# Sequence changes in a minibinder designed against a glyoxalase

The target was a glyoxalase from Actinomycetes.

Target sequence: MTAPFGPIRQLGYIVTDIHTAMRQWLEGPGVGPFYYLEGNGALAQSGGVQVELIQLRDDSPSFFHAFVGEFGEGLHHVAFWTEHFDAGVEAALARGYVELHRGTSLPGRPDSRFAYFDREAVDGTAIEISERGADKAALFDAIADAAQRWDGTAPVRDMAALLSEVTGTPR

Starting binder sequence: MSKKTKKELKEMNVSIIAKNIDYLIEKYGLTIEELKEKAEKFLDEKGISSSYKGLVRLRKEFVEQLDKEAQ

Predicted complex (target, then binder):
Amino acid sequence: MTAPFGPIRQLGYIVTDIHTAMRQWLEGPGVGPFYYLEGNGALAQSGGVQVELIQLRDDSPSFFHAFVGEFGEGLHHVAFWTEHFDAGVEAALARGYVELHRGTSLPGRPDSRFAYFDREAVDGTAIEISERGADKAALFDAIADAAQRWDGTAPVRDMAALLSEVTGTPR
Amino acid sequence: MSKKTKKELKEMNVSIIAKNIDYLIEKYGLTIEELKEKAEKFLDEKGISSSYKGLVRLRKEFVEQLDKEAQ
């Protein structure tokens, strides 16, 4: 039976010290290189699956804060990528998911939407529906390509610089 | 660790159940103050939660109430 959202493409973790978390993923399972957005989050590819680290910030309380307060740091969501964001959201709602939060992943790119969902009756693993607009797709493909060619050097890299490079836009 | 006051917990609940305040404001034609007031009154009736799944339920019910009122 085929899942309505396609395959799981990302494992999303909420962490309280993103530099420590990146180091642990690099030194333990050897996942890297990480593309880091200062004070925010980091992405690395591991085969067919992306690892996302989200820095819990000292800002207005959110579902991320509620998750960490109850469960500690850890795996918060699995993500699915789509070119049909509104249909993906509609499918999640039809399956009893509650939309918790939405936004855009890339500033100035309205086709980079994402939304988090969870169900009342299910343990604390949420799902994310993530829109693969052109720039986000190019960024994610470049991260995966970097992992395939990685020789262990430059294990933490600048995500904004990579986005600039793959889209041809100035930093 | 130290307990949060009932006021602090309620403020946390308001922040969480009304997440994406701009999106909810636009969807329902509310000001920021009206949305917060509605969330506060909702929580006065339904009670607050300190658990993740409790907050998911409160968010669901709050949005459902906003939908009914917008009819």

All structures and outcomes below were computed, not measured, and real binding may differ.

(1) V56F was predicted to cause a large loss of binding relative to the starting design, which served as the first reference. Val56, in binder helix 4, had been surrounded by target Phe63, Val98, Leu100, Asp118, Arg119 and Glu120. The mutant could not be placed reliably on the target, suggesting that this enclosed site had no room for a phenyl ring.

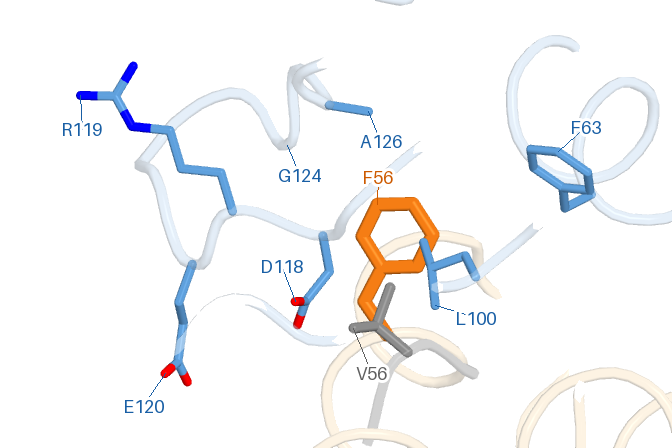
V56F among target Phe63, Leu100, Asp118 and Glu120, with the old side chain in gray, the new one in orange and target residues in blue. Dashes in these pictures mark polar contacts in a single prediction; a bond that most other predictions lack is treated as absent in the text.

(2) When Y52W/K60W was assessed, its predicted binding fell far below that of the reference. In binder helix 4, Tyr52 had nestled against target Phe63, Ala66, Phe67 and Phe71 and hydrogen-bonded to His76 and Asp118, while binder Lys60 formed a salt bridge with target Glu120. No dependable complex emerged. Tryptophan added bulk at both sites and removed a hydroxyl and a charge, but the two effects could not be separated.

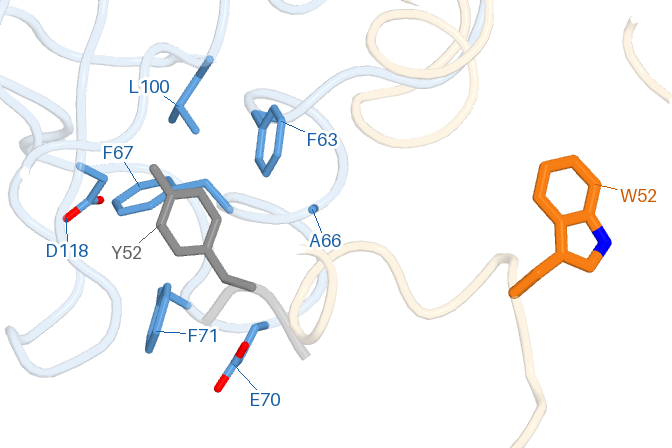
Y52W, superimposed on the reference pose, with target Phe63, Phe67, Phe71 and Asp118.

(3) With L55K made, the binder was predicted to bind the target far worse. Leu55, in helix 4, had rested against target Phe63, and the mutant's placement was uncertain. A charged amine was probably a poor substitute for a branched hydrocarbon beside that ring.

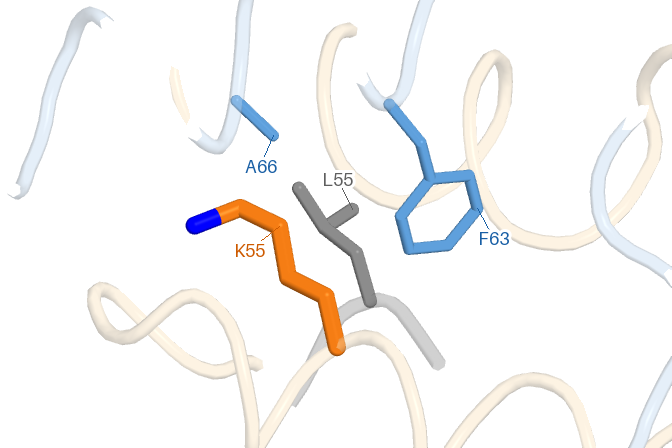
L55K beside target Phe63 and Ala66.

(4) S15I in the binder was expected to raise affinity, and this mutant became the reference. Ser15, in helix 1, had touched target Pro61 and hydrogen-bonded to its backbone. Isoleucine kept only the packing, and binder Leu55 lost contact with target Phe63. A larger nonpolar surface against the proline ring plausibly outweighed both losses.

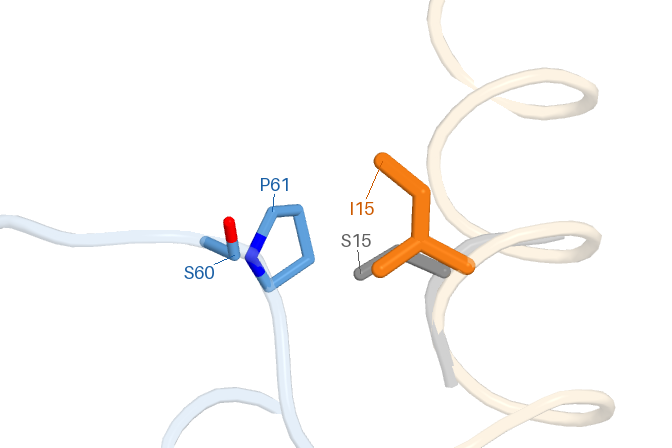
S15I beside target Ser60 and Pro61.

(5) For Y52E, the prediction was much worse binding. The modelled complex became unreliable without the binder's tyrosine, which had lain among three target phenylalanines. Glutamate would bring a negative charge into that hydrophobic pocket, close to the target's acidic Asp118, which may explain the result.

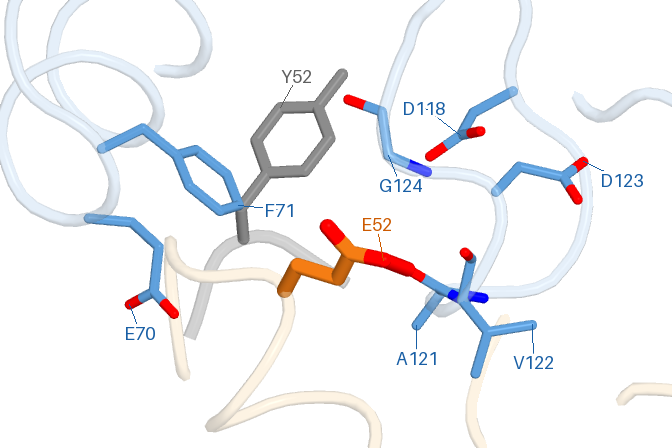
Y52E with target Glu70, Phe71, Asp118 and Val122.

(6) Taking on Y23E/R59Y led to a large computed loss of binding. Tyr23, in binder helix 2, had leaned on target Arg102. Arg59, in binder helix 4, had lain across target Phe63, Val98 and Leu100 and hydrogen-bonded to the Glu99 backbone. The mutant had no well-defined binding mode, and this pair alone did not show which change was responsible.

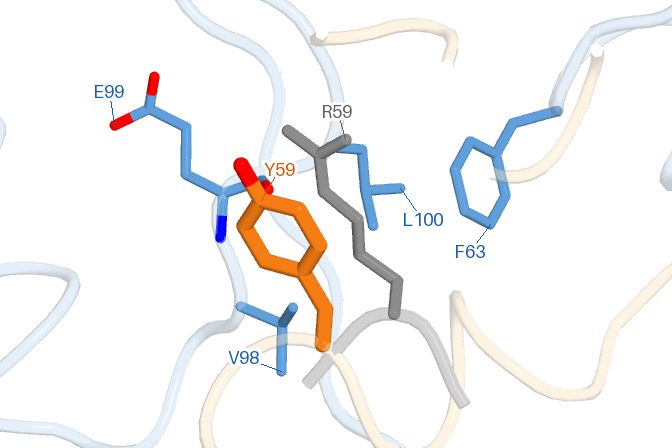
R59Y, superimposed on the reference pose, with target Phe63, Val98, Glu99 and Leu100.

(7) On assessment, V56H greatly underperformed the reference in predicted binding. No trustworthy arrangement was obtained with histidine in place of the binder's enclosed valine. Since a polar ring fared as poorly as the nonpolar ring of mutant 1, size and shape were the likelier constraints between target Leu100 and Asp118.

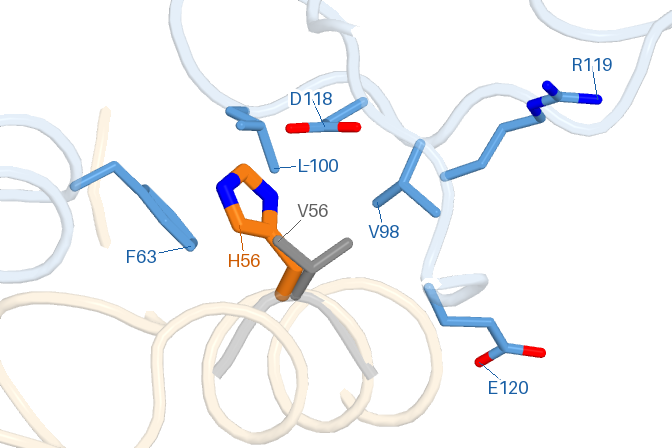
V56H, superimposed on the reference pose, with target Val98, Leu100, Asp118 and Glu120.

(8) When R59Y was made alone, the binder was predicted to bind far worse. Tyrosine still covered target Phe63, Val98 and Leu100, but the hydrogen bond to the Glu99 backbone disappeared, and binder Asn20 lost its contacts with target Arg102. Packing was apparently not enough at position 59. This change could by itself account for mutant 6, leaving the effect of Y23E unknown.

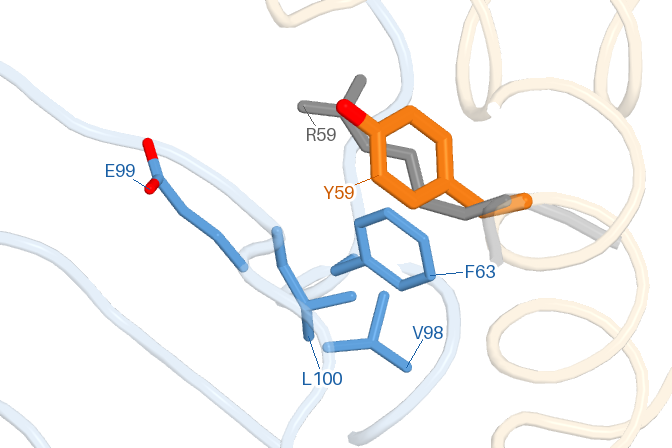
R59Y with target Phe63, Val98, Glu99 and Leu100.

(9) R59M was expected to lower affinity sharply. Methionine resembles the flexible stem of arginine but carries no charge and cannot donate a hydrogen bond to the backbone of target Glu99. The mutant's position on the target was uncertain, again pointing to a need for the guanidinium group.

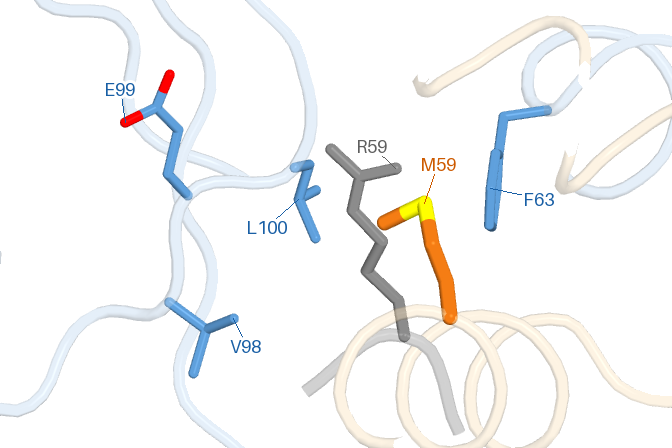
R59M with target Phe63, Val98, Glu99 and Leu100.

(10) In short, Y52E/R59Q gave much worse predicted binding. The binder lost both the ring that faced the target's phenylalanines and the arginine that reached target Glu99, and no credible complex was modelled. Y52E had already been highly damaging alone, so nothing could be concluded about Gln59.

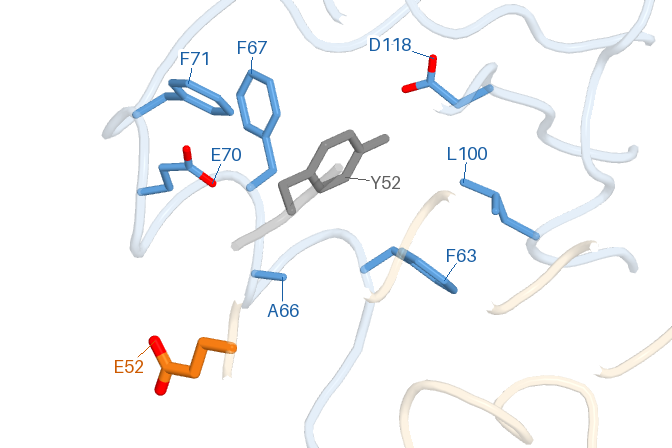
Y52E, superimposed on the reference pose, with target Phe63, Phe67, Phe71 and Asp118.

(11) The computed result of Y23T was a large loss of binding. Threonine only grazed target Arg102, against which the tyrosine had packed. Elsewhere, binder Lys53 lost its salt bridge to target Asp118 and its contacts with Arg119 and Glu120. A ring long enough to reach Arg102 may therefore have helped to seat the whole binder.

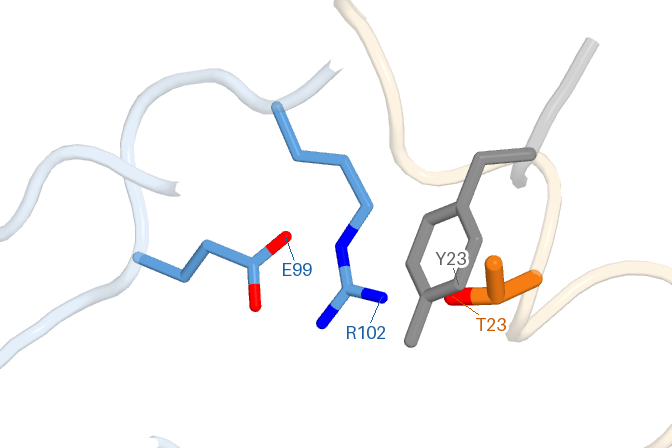
Y23T near target Glu99 and Arg102.

(12) K53E was assessed and fell far short of the reference in predicted binding. Lys53, in binder helix 4, had paired with target Asp118, touched Glu120 and hydrogen-bonded to the backbones of Arg119 and Ala121. The mutant could not be positioned with confidence. Glutamate cannot donate those bonds and was probably repelled by the two acidic residues.

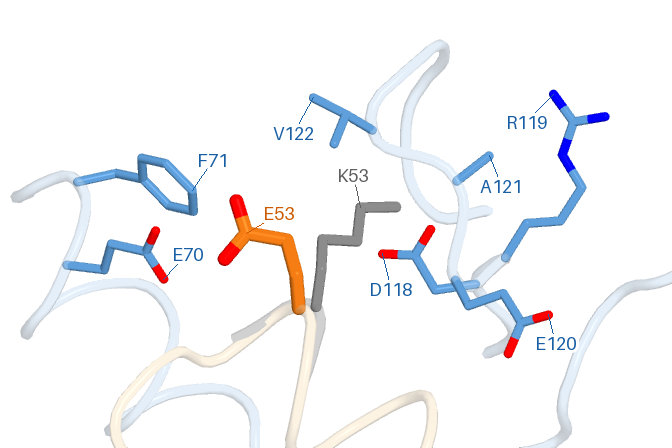
K53E, superimposed on the reference pose, with target Asp118, Arg119, Glu120 and Ala121.

(13) With N20S/K60R made, the binder was predicted to bind better, and both changes joined S15I in the reference. In a binder loop, Ser20 kept the asparagine's hydrogen bond to the backbone of target Arg102 and traded packing against His101 and Arg102 for a hydrogen bond to His101. Binder Arg60, like the lysine, contacted target Val98 and formed a salt bridge with Glu120. The new bond may have contributed, but neither change was tested alone.

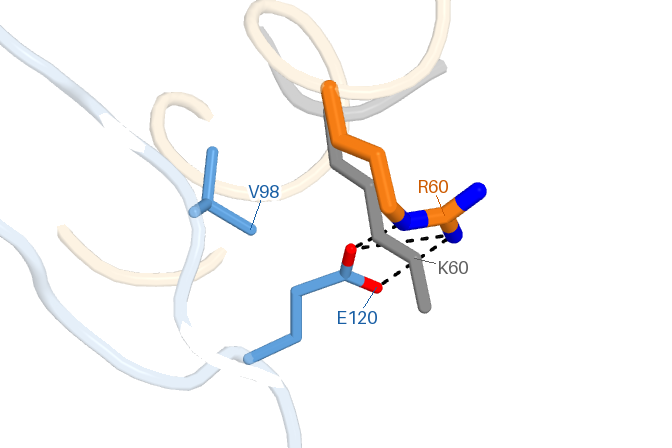
K60R with target Val98 and Glu120.

(14) M12Y was expected to leave affinity about the same, and it was not carried forward. Tyrosine preserved the methionine's contact between binder helix 1 and target Pro61 and added a hydrogen bond to the backbone of target Ala66. The contacts did not explain why the extra bond brought no benefit.

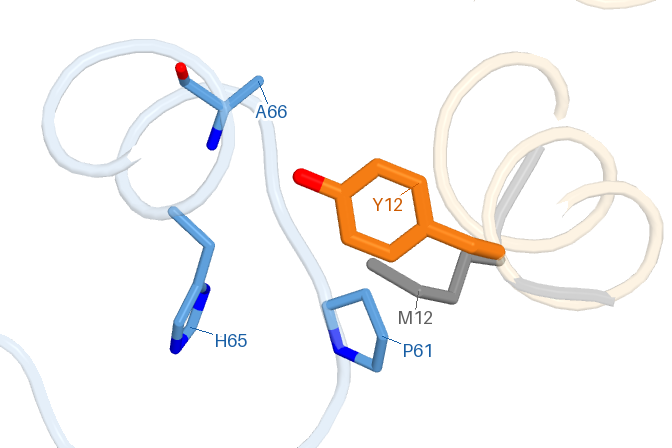
M12Y with target Pro61, His65 and Ala66.

(15) For K19Q, the prediction was better binding, and the change was added to the reference. Lys19, in the binder loop, had merely touched target His101. Glutamine kept that contact, reached target Ser62 and hydrogen-bonded to both His101 and the Phe63 backbone, although binder Val56 no longer touched Phe63. The neutral amide, both a donor and an acceptor, seemed well suited to linking these two target segments.

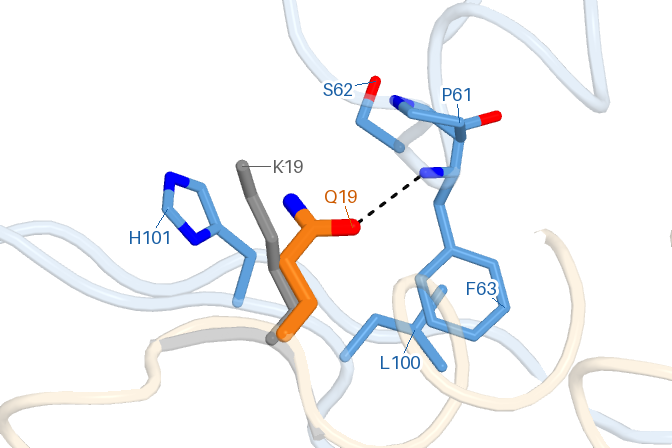
K19Q with target Ser62, Phe63 and His101.

(16) Introducing I16R resulted in a large predicted loss of binding. Ile16, in binder helix 1, had covered target Pro61, Ser62 and Phe63. Arginine contacted Ser62, Phe63 and Ala66 and bonded to the Ser62 backbone, but it left Pro61, as did binder Met12 and Ile15. Binder Gln19 gained a Pro61 contact and bonds to the target backbone at Ser62 and Leu100, while losing its bond to His101. These gains apparently could not replace the hydrophobic cluster around the proline.

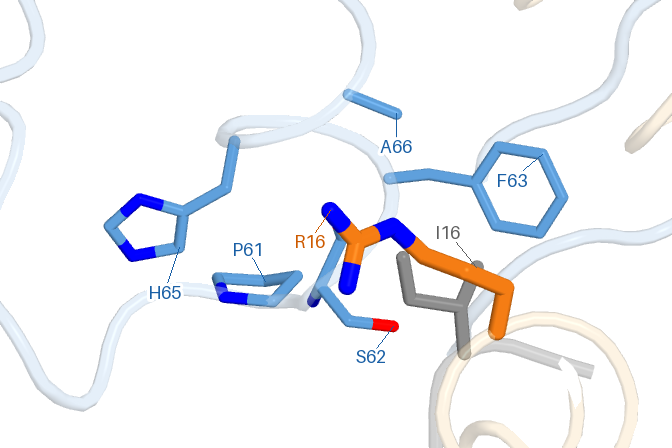
I16R with target Pro61, Ser62, Phe63 and Ala66.

(17) Once assessed, Q19R/S20Y trailed the reference by a wide margin in predicted binding. Binder Arg19 bonded to the backbones of target Ser60 and Pro61, and binder Tyr20 rested on target His101, so the loop's hydrogen bonds to Phe63, His101 and Arg102 were all lost. Binder Met12 and Tyr23 also lost their contacts, though Tyr52 and Val56 gained some. The bulkier pair may have shifted the binder, but their individual effects were unresolved.

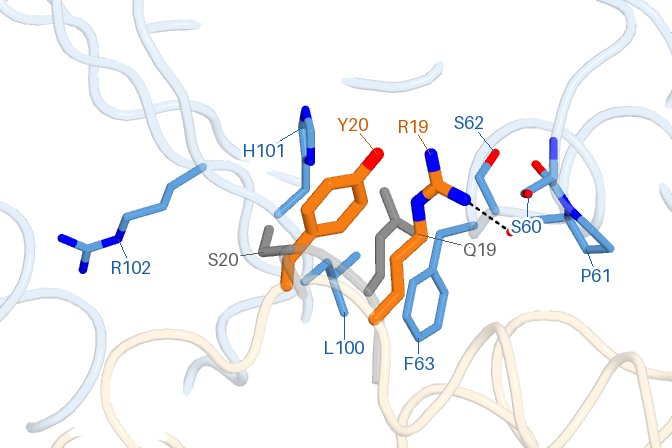
Q19R/S20Y with target Ser60, Pro61, Ser62, His101 and Arg102.

(18) With Y23F made, the binder was predicted to bind about equally well, and the reference kept Tyr23. Phenylalanine lay against target Arg102 as tyrosine had. Taken with Y23T, this suggested that the aromatic ring mattered and the hydroxyl was dispensable.

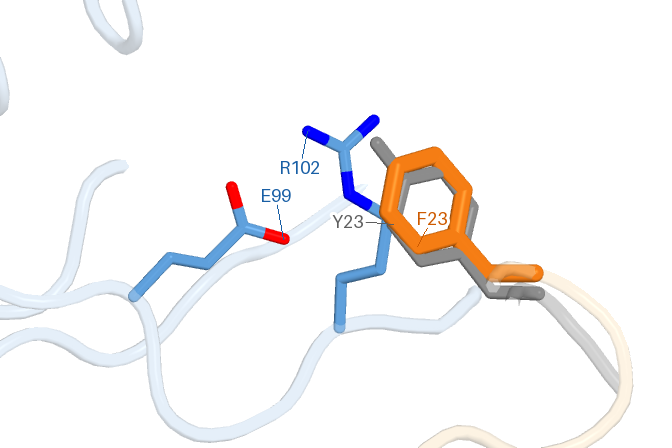
Y23F near target Glu99 and Arg102.

The best design was mutant 15, which carried S15I/K19Q/N20S/K60R. Its interface was modelled with confidence, and its predicted binding was far better than that of the starting design.

Final binder sequence: MSKKTKKELKEMNVIIIAQSIDYLIEKYGLTIEELKEKAEKFLDEKGISSSYKGLVRLRREFVEQLDKEAQ

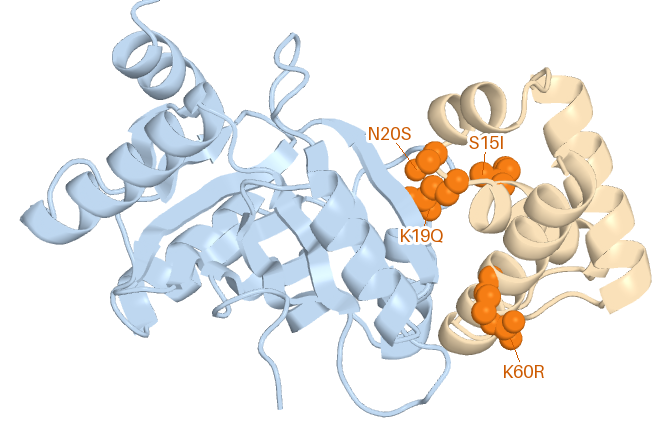
The final complex, with the target in pale blue, the binder in pale orange and the side chains of S15I/K19Q/N20S/K60R as orange spheres.

Overall, the predictions favored a binder anchored through helix 4. This meant tyrosine at position 52 among the target's phenylalanines, leucine at 55 beside target Phe63 and a compact valine at 56. Around them, basic side chains were preferred: lysine at 53 for target Asp118 and arginine at 59 for the target Glu99 backbone, with arginine or lysine at 60 pairing with target Glu120. Elsewhere on the binder, the predictions favored nonpolar residues at 15 and 16 around target Pro61, neutral hydrogen-bonding residues at 19 and 20 near target His101 (Ser20 having been tested only alongside Arg60), and an aromatic ring at 23 against target Arg102. Position 12 tolerated methionine or tyrosine.

The predictions disfavored rings at binder position 56, charges at 16, 52 or 55, an acid at 53, replacement of Arg59, a short side chain at 23 and a bulky pair at 19 and 20. Added hydrogen bonds did not appear to compensate for lost hydrophobic packing.